# Tuning a helical minibinder against Peptidase E

The starting design is a 73-residue helical minibinder that lies across the β-strands of Peptidase E from Flavobacteriales.

Target sequence, possibly a single domain of the protein: MNLLKASIFAFILPLFMSSAHKYYVSVTQITYVKEKASVQMISRIDIADLEYTLQERYDATIKLTTLDEDPMVNDYIKKYLNQKIDIKINTQNTPFRFIGKEYENDLIVCYLEIENVKSINTIEISNMLLFDLFPKQKNVVKTKINSEANNLIFTTEDQNQYLNFK

Starting binder: SDFKEWRDRFSEDFADVIRDIGREILEEDSGDSDDDRRRRDFLIDELDRRLDALPDDADDTTILRVLLEVLRM

Predicted complex (target, then binder):
Amino acid sequence: MNLLKASIFAFILPLFMSSAHKYYVSVTQITYVKEKASVQMISRIDIADLEYTLQERYDATIKLTTLDEDPMVNDYIKKYLNQKIDIKINTQNTPFRFIGKEYENDLIVCYLEIENVKSINTIEISNMLLFDLFPKQKNVVKTKINSEANNLIFTTEDQNQYLNFK
Amino acid sequence: SDFKEWRDRFSEDFADVIRDIGREILEEDSGDSDDDRRRRDFLIDELDRRLDALPDDADDTTILRVLLEVLRM
Repeated sequence: MNLLKASIFAFILPLFMSSAHKYYVSVTQITYVKEKASVQMISRIDIADLEYTLQERYDATIKLTTLDEDPMVNDYIKKYLNQKIDIKINTQNTPFRFIGKEYENDLIVCYLEIENVKSINTIEISNMLLFDLFPKQKNVVKTKINSEANNLIFTTEDQNQYLNFK
Repeated sequence: SDFKEWRDRFSEDFADVIRDIGREILEEDSGDSDDDRRRRDFLIDELDRRLDALPDDADDTTILRVLLEVLRM
């Protein structure tokens, strides 16, 4: 490699390193509360990233805001989460309900629930949240099920993961 | 809102969860060179340091933002 090509590469590489350190992350915590037959979930998502995605997918006028928010925003969020997150418990599709949301700083906190879950032997999670517009997005899912804790990381290359609790 | 019980259930060990997740992300995305490993180790140490510096009553959003800031360094 000649000196000029090495110099150009070295100049470009720091720019890629700066871009490679810019992460898009969501965190979803999932807990099975057996005494309530309930799978309870909390998802923390960047407000600006979700807002931009909803605007591009559905309606450019969508605003995620603490001030006089259009009630239709919840319907768009419900629609999007149901399209991008799929959960199968004991090999059966188990739709979750959107219970509510809160805004905290630059994060939206979504509360989701699957009711009437008597037991969990297996869980299969598909998570494509924000992959539509953010190919570097990482969606972290932390599970607490049957006294077992698991950390799952979903990416555009690994969108579906399976746990067996024997 | 009526989500206090849910947040309390999940927040008990959230800093530890974020510490574990951050380590996994940083290890997975690290290259194999000596420089890559030094950067990874620096970021893991920085994550630990910033999480340890948080007040005991820091909320989960604040804790998650620490991770996001370290990952974006």

The binder's first helix sets Trp6 and Phe10 against target Gln40 and Ile42. Its second helix runs past target Val140, Lys142 and Asn151, while its fourth lays leucines on target Tyr23, Val25 and Val27.

All structures and binding effects here come from a predictive model, not from experiments. Mutations always refer to the binder, and each candidate is compared with its parent, the best design up to that point.

## 1. Ile21Tyr and Asp29Tyr

Ile21Tyr with Asp29Tyr is predicted to bind more weakly than the parent. In helix 2, Tyr21 keeps target Val140 but trades Asn151 for Val25 and Ile153. Tyr29 gives up a salt bridge to target Lys138 and a hydrogen bond to Tyr23. Either the added bulk or the lost polar pairing could be responsible.

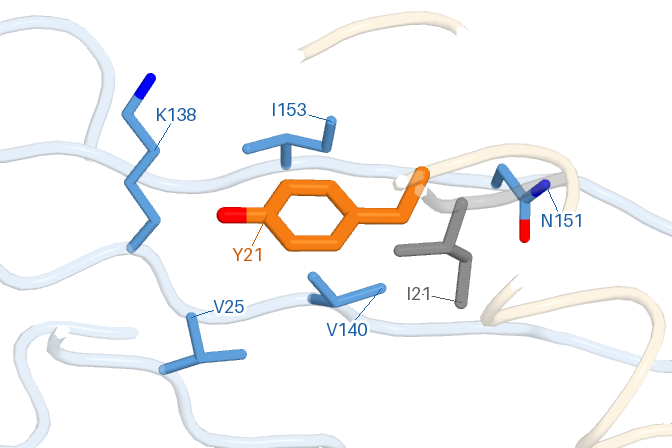
Ile21Tyr, with the old side chain gray, the new one orange, and target residues including Val25, Val140 and Ile153 blue. Here and below, any dashes link polar atoms that lie close in one sampled model; the text counts only contacts that most of the models share.

## 2. Thr61Met

Thr61Met leaves predicted binding about the same, so the parent stays. This helix 4 position loses its hydrogen bond to target Glu104 and instead rests against target Asn105, Asp106 and Leu107. The new packing may offset the lost bond.

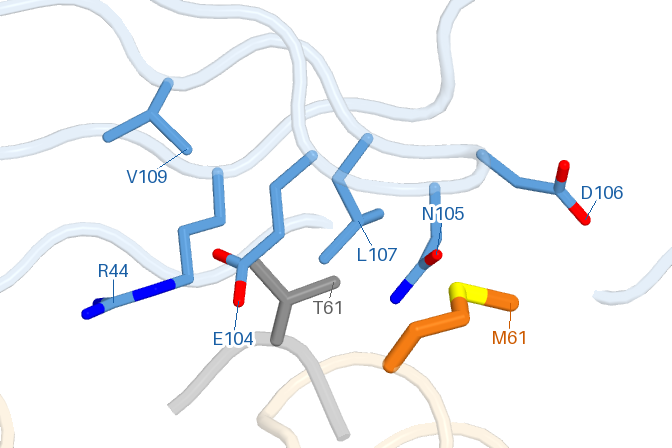
Thr61Met beside target Glu104, Asn105, Asp106 and Leu107.

## 3. Ser1Asn and Leu71Asn

The calculation is indifferent to Ser1Asn with Leu71Asn. The binder's first residue has little to do with the target in either form. Asn71 still lies against target Tyr23 and adds a hydrogen bond to its backbone, which suggests that this spot tolerates a polar side chain.

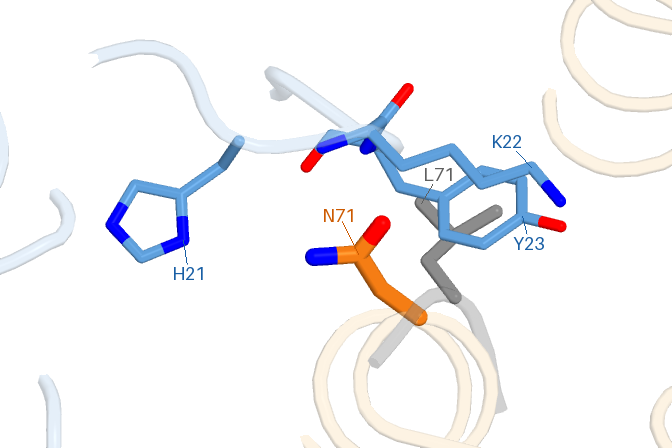
Leu71Asn near target His21, Lys22 and Tyr23, with the old binder overlaid on the new pose.

## 4. Arg7Ile and Asp60Trp

Arg7Ile plus Asp60Trp is disfavored by the calculation. Ile7 still touches target Tyr111 but cannot make arginine's hydrogen bond to it or the salt bridge to target Glu102. Trp60 meets target Arg44 without aspartate's complementary charge. Both mutations swap an ion pair for plain packing, and either may carry the cost.

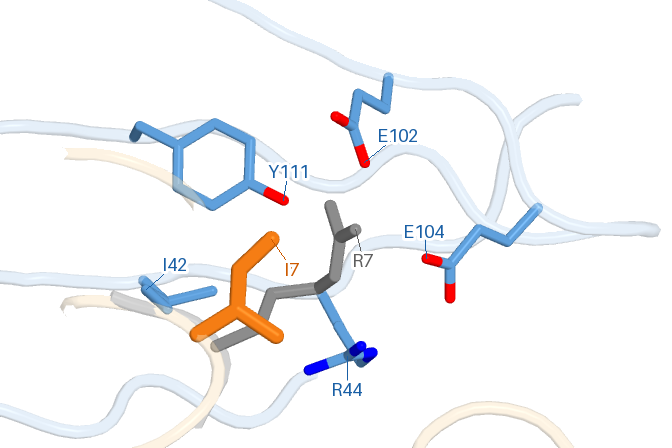
Arg7Ile among target Ile42, Arg44, Glu102 and Tyr111.

## 5. Trp6Arg and Phe10Gln

With Trp6Arg and Phe10Gln, predicted binding weakens. Arg6 gains a salt bridge to target Glu113, and Gln10 a hydrogen bond to target Thr31. However, most of the packing supplied by the two aromatic side chains disappears, including their contact with target Ile42. The polar links apparently cannot replace it.

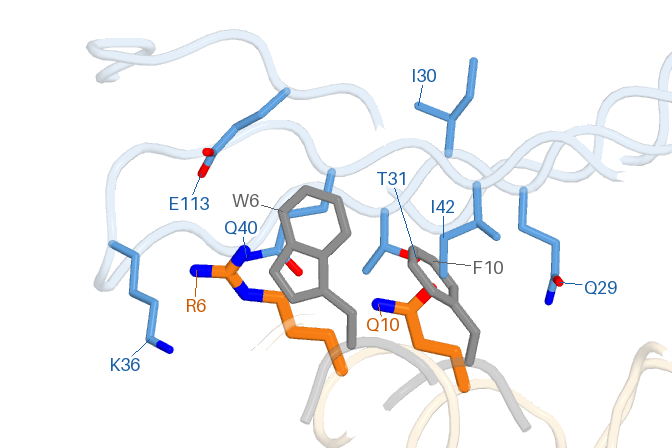
Trp6Arg and Phe10Gln with target Gln29, Thr31, Gln40, Ile42 and Glu113.

## 6. Asp20Leu and Arg39Leu

Asp20Leu with Arg39Leu comes out level with the parent in the calculation. Binder position 20 only grazes target Asn151 in either form, and position 39, in helix 3, makes no lasting contact. Neither leucine finds much target surface to cover.

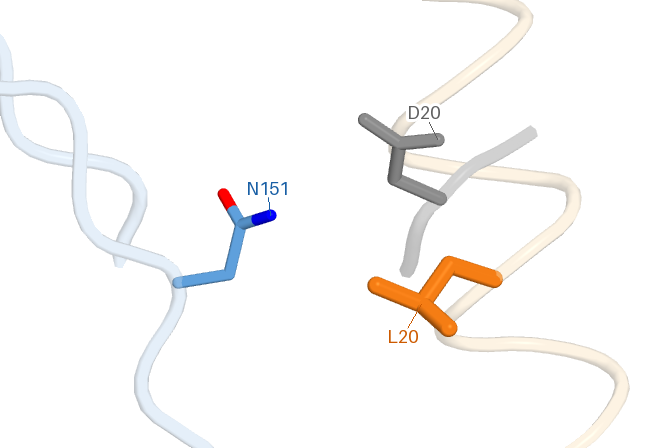
Asp20Leu next to target Asn151.

## 7. Phe10Met

Phe10Met is predicted to bind far more tightly, and this candidate becomes the parent. Met10 keeps the backbone hydrogen bond to target Gln29 and the packing against Gln29, Thr31, Gln40, Met41 and Ile42, dropping only Ile30. Nearby, binder Glu12 replaces Asp13 as the partner of target Lys144.

A flexible nonpolar chain may fit these strands better than a rigid ring, though such similar contacts do not explain the size of the gain.

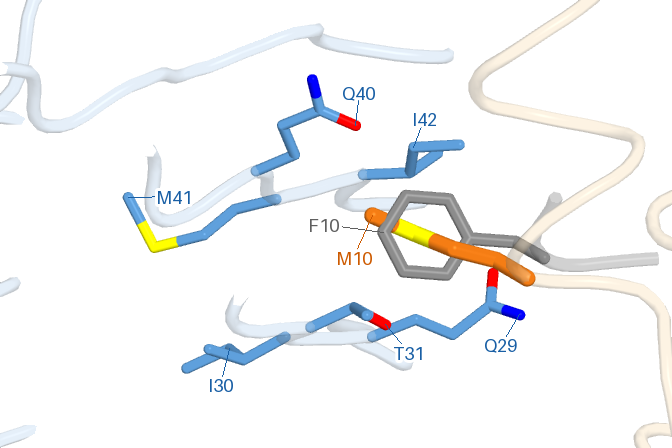
Phe10Met against target Gln29, Thr31, Gln40, Met41 and Ile42.

## 8. Phe3Tyr and Thr61Trp

The calculation disfavors Phe3Tyr with Thr61Trp. Tyr3 stays on target Ile99 and Tyr111 but leaves Gly100. Trp61 loses hydrogen bonds to target Arg44 and Glu104 and touches the same residues that methionine did. Since methionine was tolerated in the earlier parent, the larger ring or the change at position 3 may be at fault.

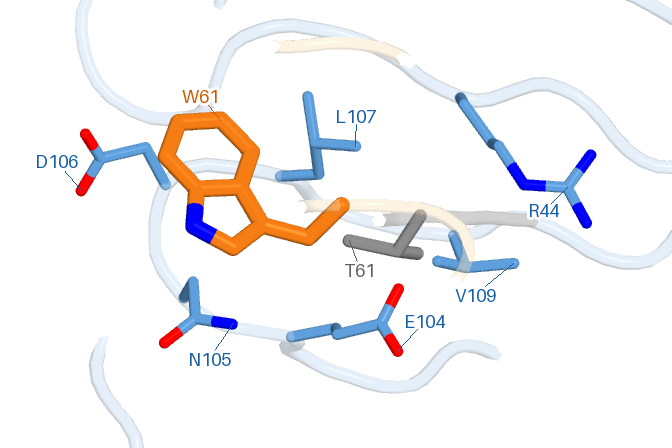
Thr61Trp with target Arg44, Glu104, Asn105, Asp106 and Leu107.

## 9. Asp20Glu and Pro55Asp

Asp20Glu and Pro55Asp together make no appreciable difference to predicted binding. The longer Glu20 reaches target Asn151 with a hydrogen bond, while loop position 55 stays out of the interface. A peripheral hydrogen bond competes with water and may add little.

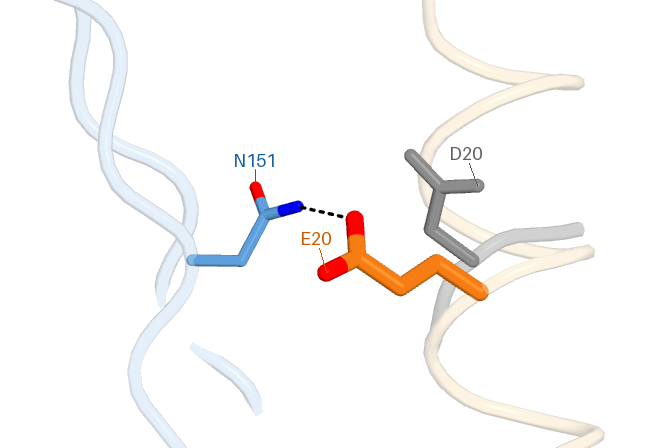
Asp20Glu beside target Asn151.

## 10. Arg9Glu and Arg72Gln

Arg9Glu with Arg72Gln is predicted to bind far more weakly. Arg9 lies along target Thr31 and Val33 and hydrogen-bonds to Gln40, whereas Glu9 hardly reaches Gln40. Gln72 settles against target Lys22, replacing faint contacts. Removing the like-charge pairing with target Lys36 is evidently not enough, and the lost contacts or the added net negative charge may dominate.

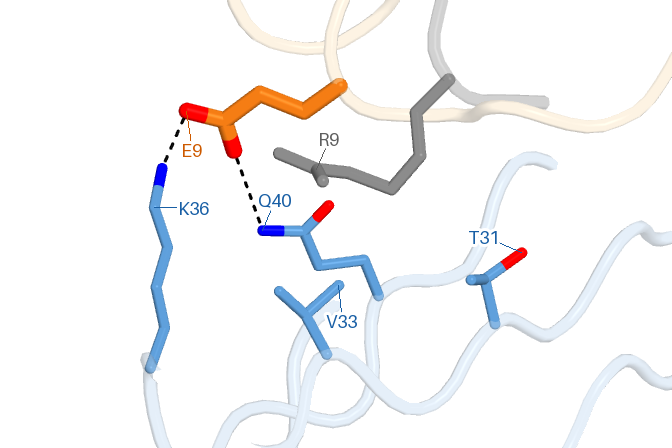
Arg9Glu near target Thr31, Val33, Lys36 and Gln40.

## 11. Arg7Glu and Ile21Val

Arg7Glu with Ile21Val is favored by the calculation, and both are carried forward. Position 7 switches its salt bridge from target Glu102 to Arg44, keeps the hydrogen bond to Tyr111 and adds packing on Ile42, despite sitting near target Glu104. The smaller Val21 retains target Val140 and touches Asn151 in place of Ile153. The new ion pair is a plausible cause, but the two mutations are not separated.

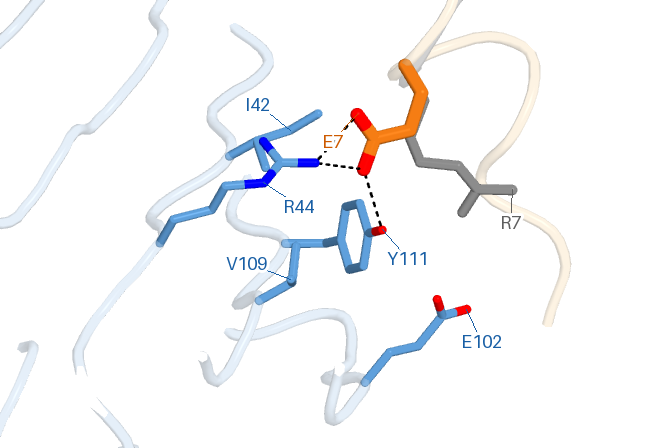
Arg7Glu among target Ile42, Arg44, Glu102 and Tyr111.

## 12. Trp6Phe and Glu7Arg

Combining Trp6Phe with Glu7Arg is strongly disfavored by the calculation. Phe6 keeps most of tryptophan's neighbors, losing target Glu113 and gaining Met41. Arg7 returns to target Glu102 and gives up Arg44, Ile42 and the hydrogen bond to Tyr111. Both the smaller ring and the charge reversal could contribute.

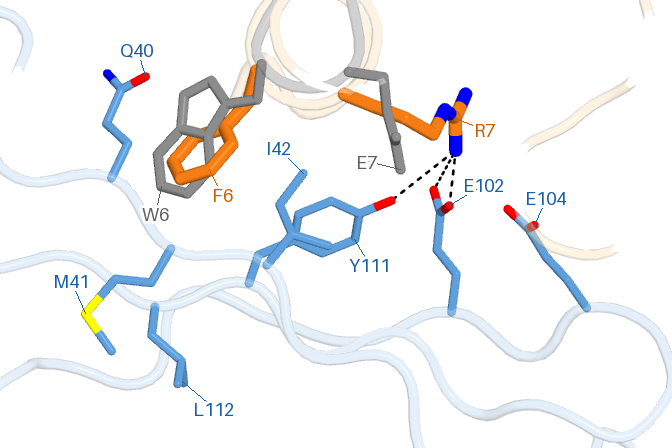
Trp6Phe and Glu7Arg with target Gln40, Ile42, Glu102 and Tyr111.

## 13. Trp6Phe and Glu28Asp

Trp6Phe paired with Glu28Asp is predicted to bind more weakly. Phe6 loses target Leu112 and Glu113 while picking up Ile99. Asp28 loses only a glancing contact with target Lys138, so the smaller ring is the likelier cause. The milder drop here suggests that Glu7Arg adds a penalty in candidate 12.

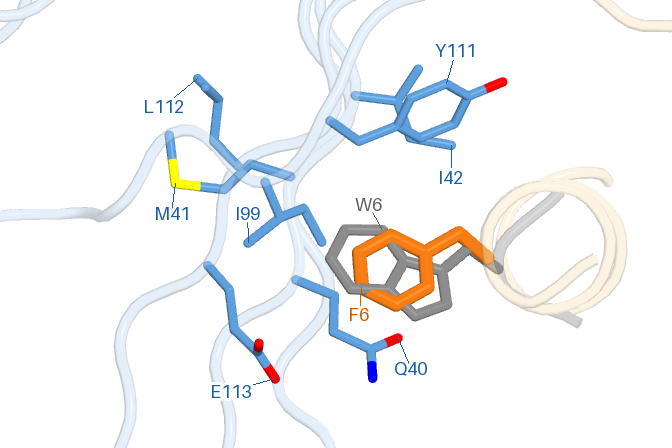
Trp6Phe against target Gln40, Ile42, Ile99, Tyr111, Leu112 and Glu113.

## 14. Leu68Trp

Leu68Trp alone makes predicted binding much weaker. Leucine sits on target Val25, a good aliphatic match, but tryptophan lies against target Asp46 and Leu107 instead. Binder Glu7 also loses its salt bridge to target Arg44, so the large ring may disturb the fit beyond helix 4.

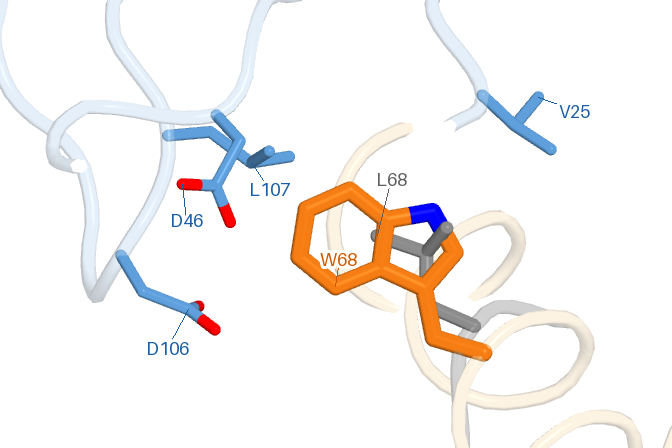
Leu68Trp with target Val25, Asp46, Asp106 and Leu107.

## 15. Val17Thr and Glu24Arg

Val17Thr with Glu24Arg is predicted to bind more tightly and becomes the parent. Thr17, similar in shape to valine, keeps the packing on target Lys142 and Asn151 and adds a hydrogen bond to Asn151. Arg24 stays on target Ile153 and bonds to the Asn151 backbone. Binder Asp20 bonds to Asn151 too, so the gain may reflect this small network as a whole.

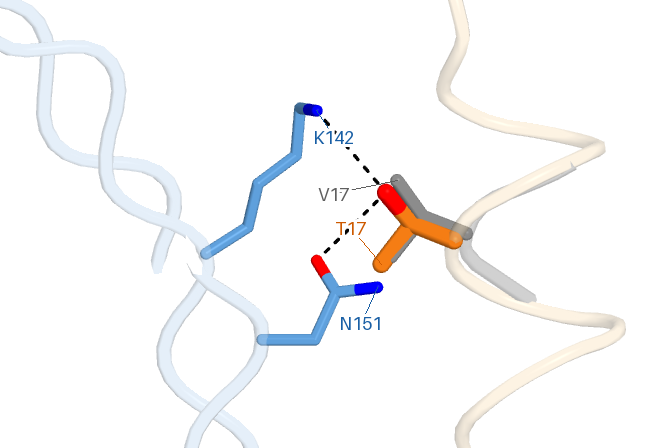
Val17Thr beside target Lys142 and Asn151.

## 16. Arg9Leu

Arg9Leu is neither favored nor disfavored by the calculation, and Arg9 stays. Leucine keeps target Thr31 but loses Val33 and the hydrogen bond to Gln40, along with the like-charge contact with Lys36. Arginine therefore looks replaceable, so candidate 10 may suffer more from the acid at position 9 or from Arg72Gln.

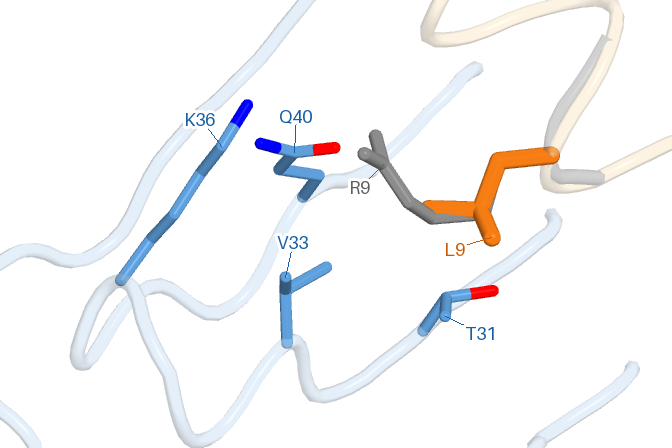
Arg9Leu near target Thr31, Val33, Lys36 and Gln40.

## 17. Asp2Lys

Asp2Lys leaves predicted binding essentially unchanged and is not kept. Neither side chain at this loop position makes a persistent contact with the target, which probably explains why reversing the charge matters so little.

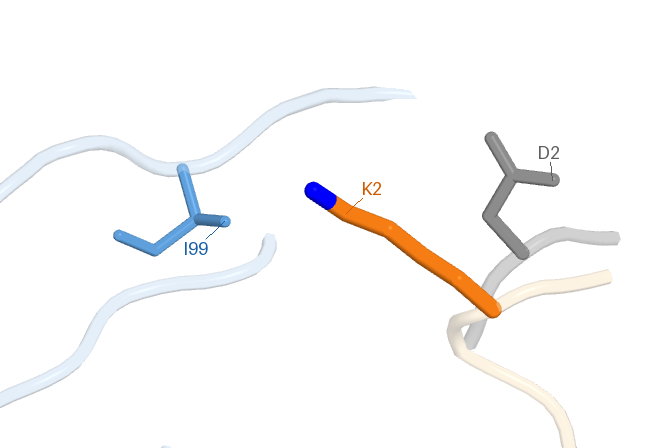
Asp2Lys with target Ile99.

## The best design and what the target wants

Candidate 15 is the best overall. It carries Arg7Glu, Phe10Met, Val17Thr, Ile21Val and Glu24Arg, has a confidently modelled interface, and is predicted to bind far more tightly than the start.

Final binder: SDFKEWEDRMSEDFADTIRDVGRRILEEDSGDSDDDRRRRDFLIDELDRRLDALPDDADDTTILRVLLEVLRM

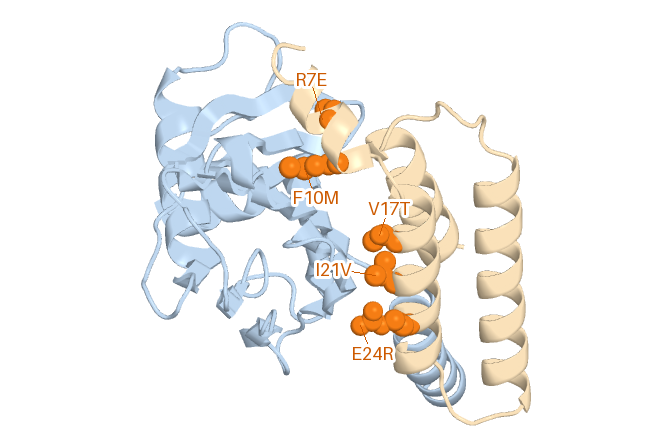
The final complex, with the target pale blue, the binder pale orange and side chains that differ from the start as orange spheres.

On helix 1, the predictions favor nonpolar packing over target Gln40 and Ile42, with tryptophan at binder position 6 and methionine at 10. Methionine is the only gain traced to a single mutation. Between them, glutamate at 7 appears to suit target Arg44 and Tyr111.

On helix 2, they favor a combination of compact Val21 on target Val140 with Thr17 and Arg24 hydrogen-bonding to target Asn151. On helix 4, they favor keeping Leu68 on target Val25.

The clearest thing to avoid is tryptophan at binder position 68. On the evidence of paired mutations, the predictions also discourage a smaller ring at 6, polar replacements at 6 and 10, tyrosines at 21 and 29, and Glu9 combined with Gln72. Binder positions 1, 2, 20, 39, 55 and 71 tolerate the substitutions tried, with no predicted benefit.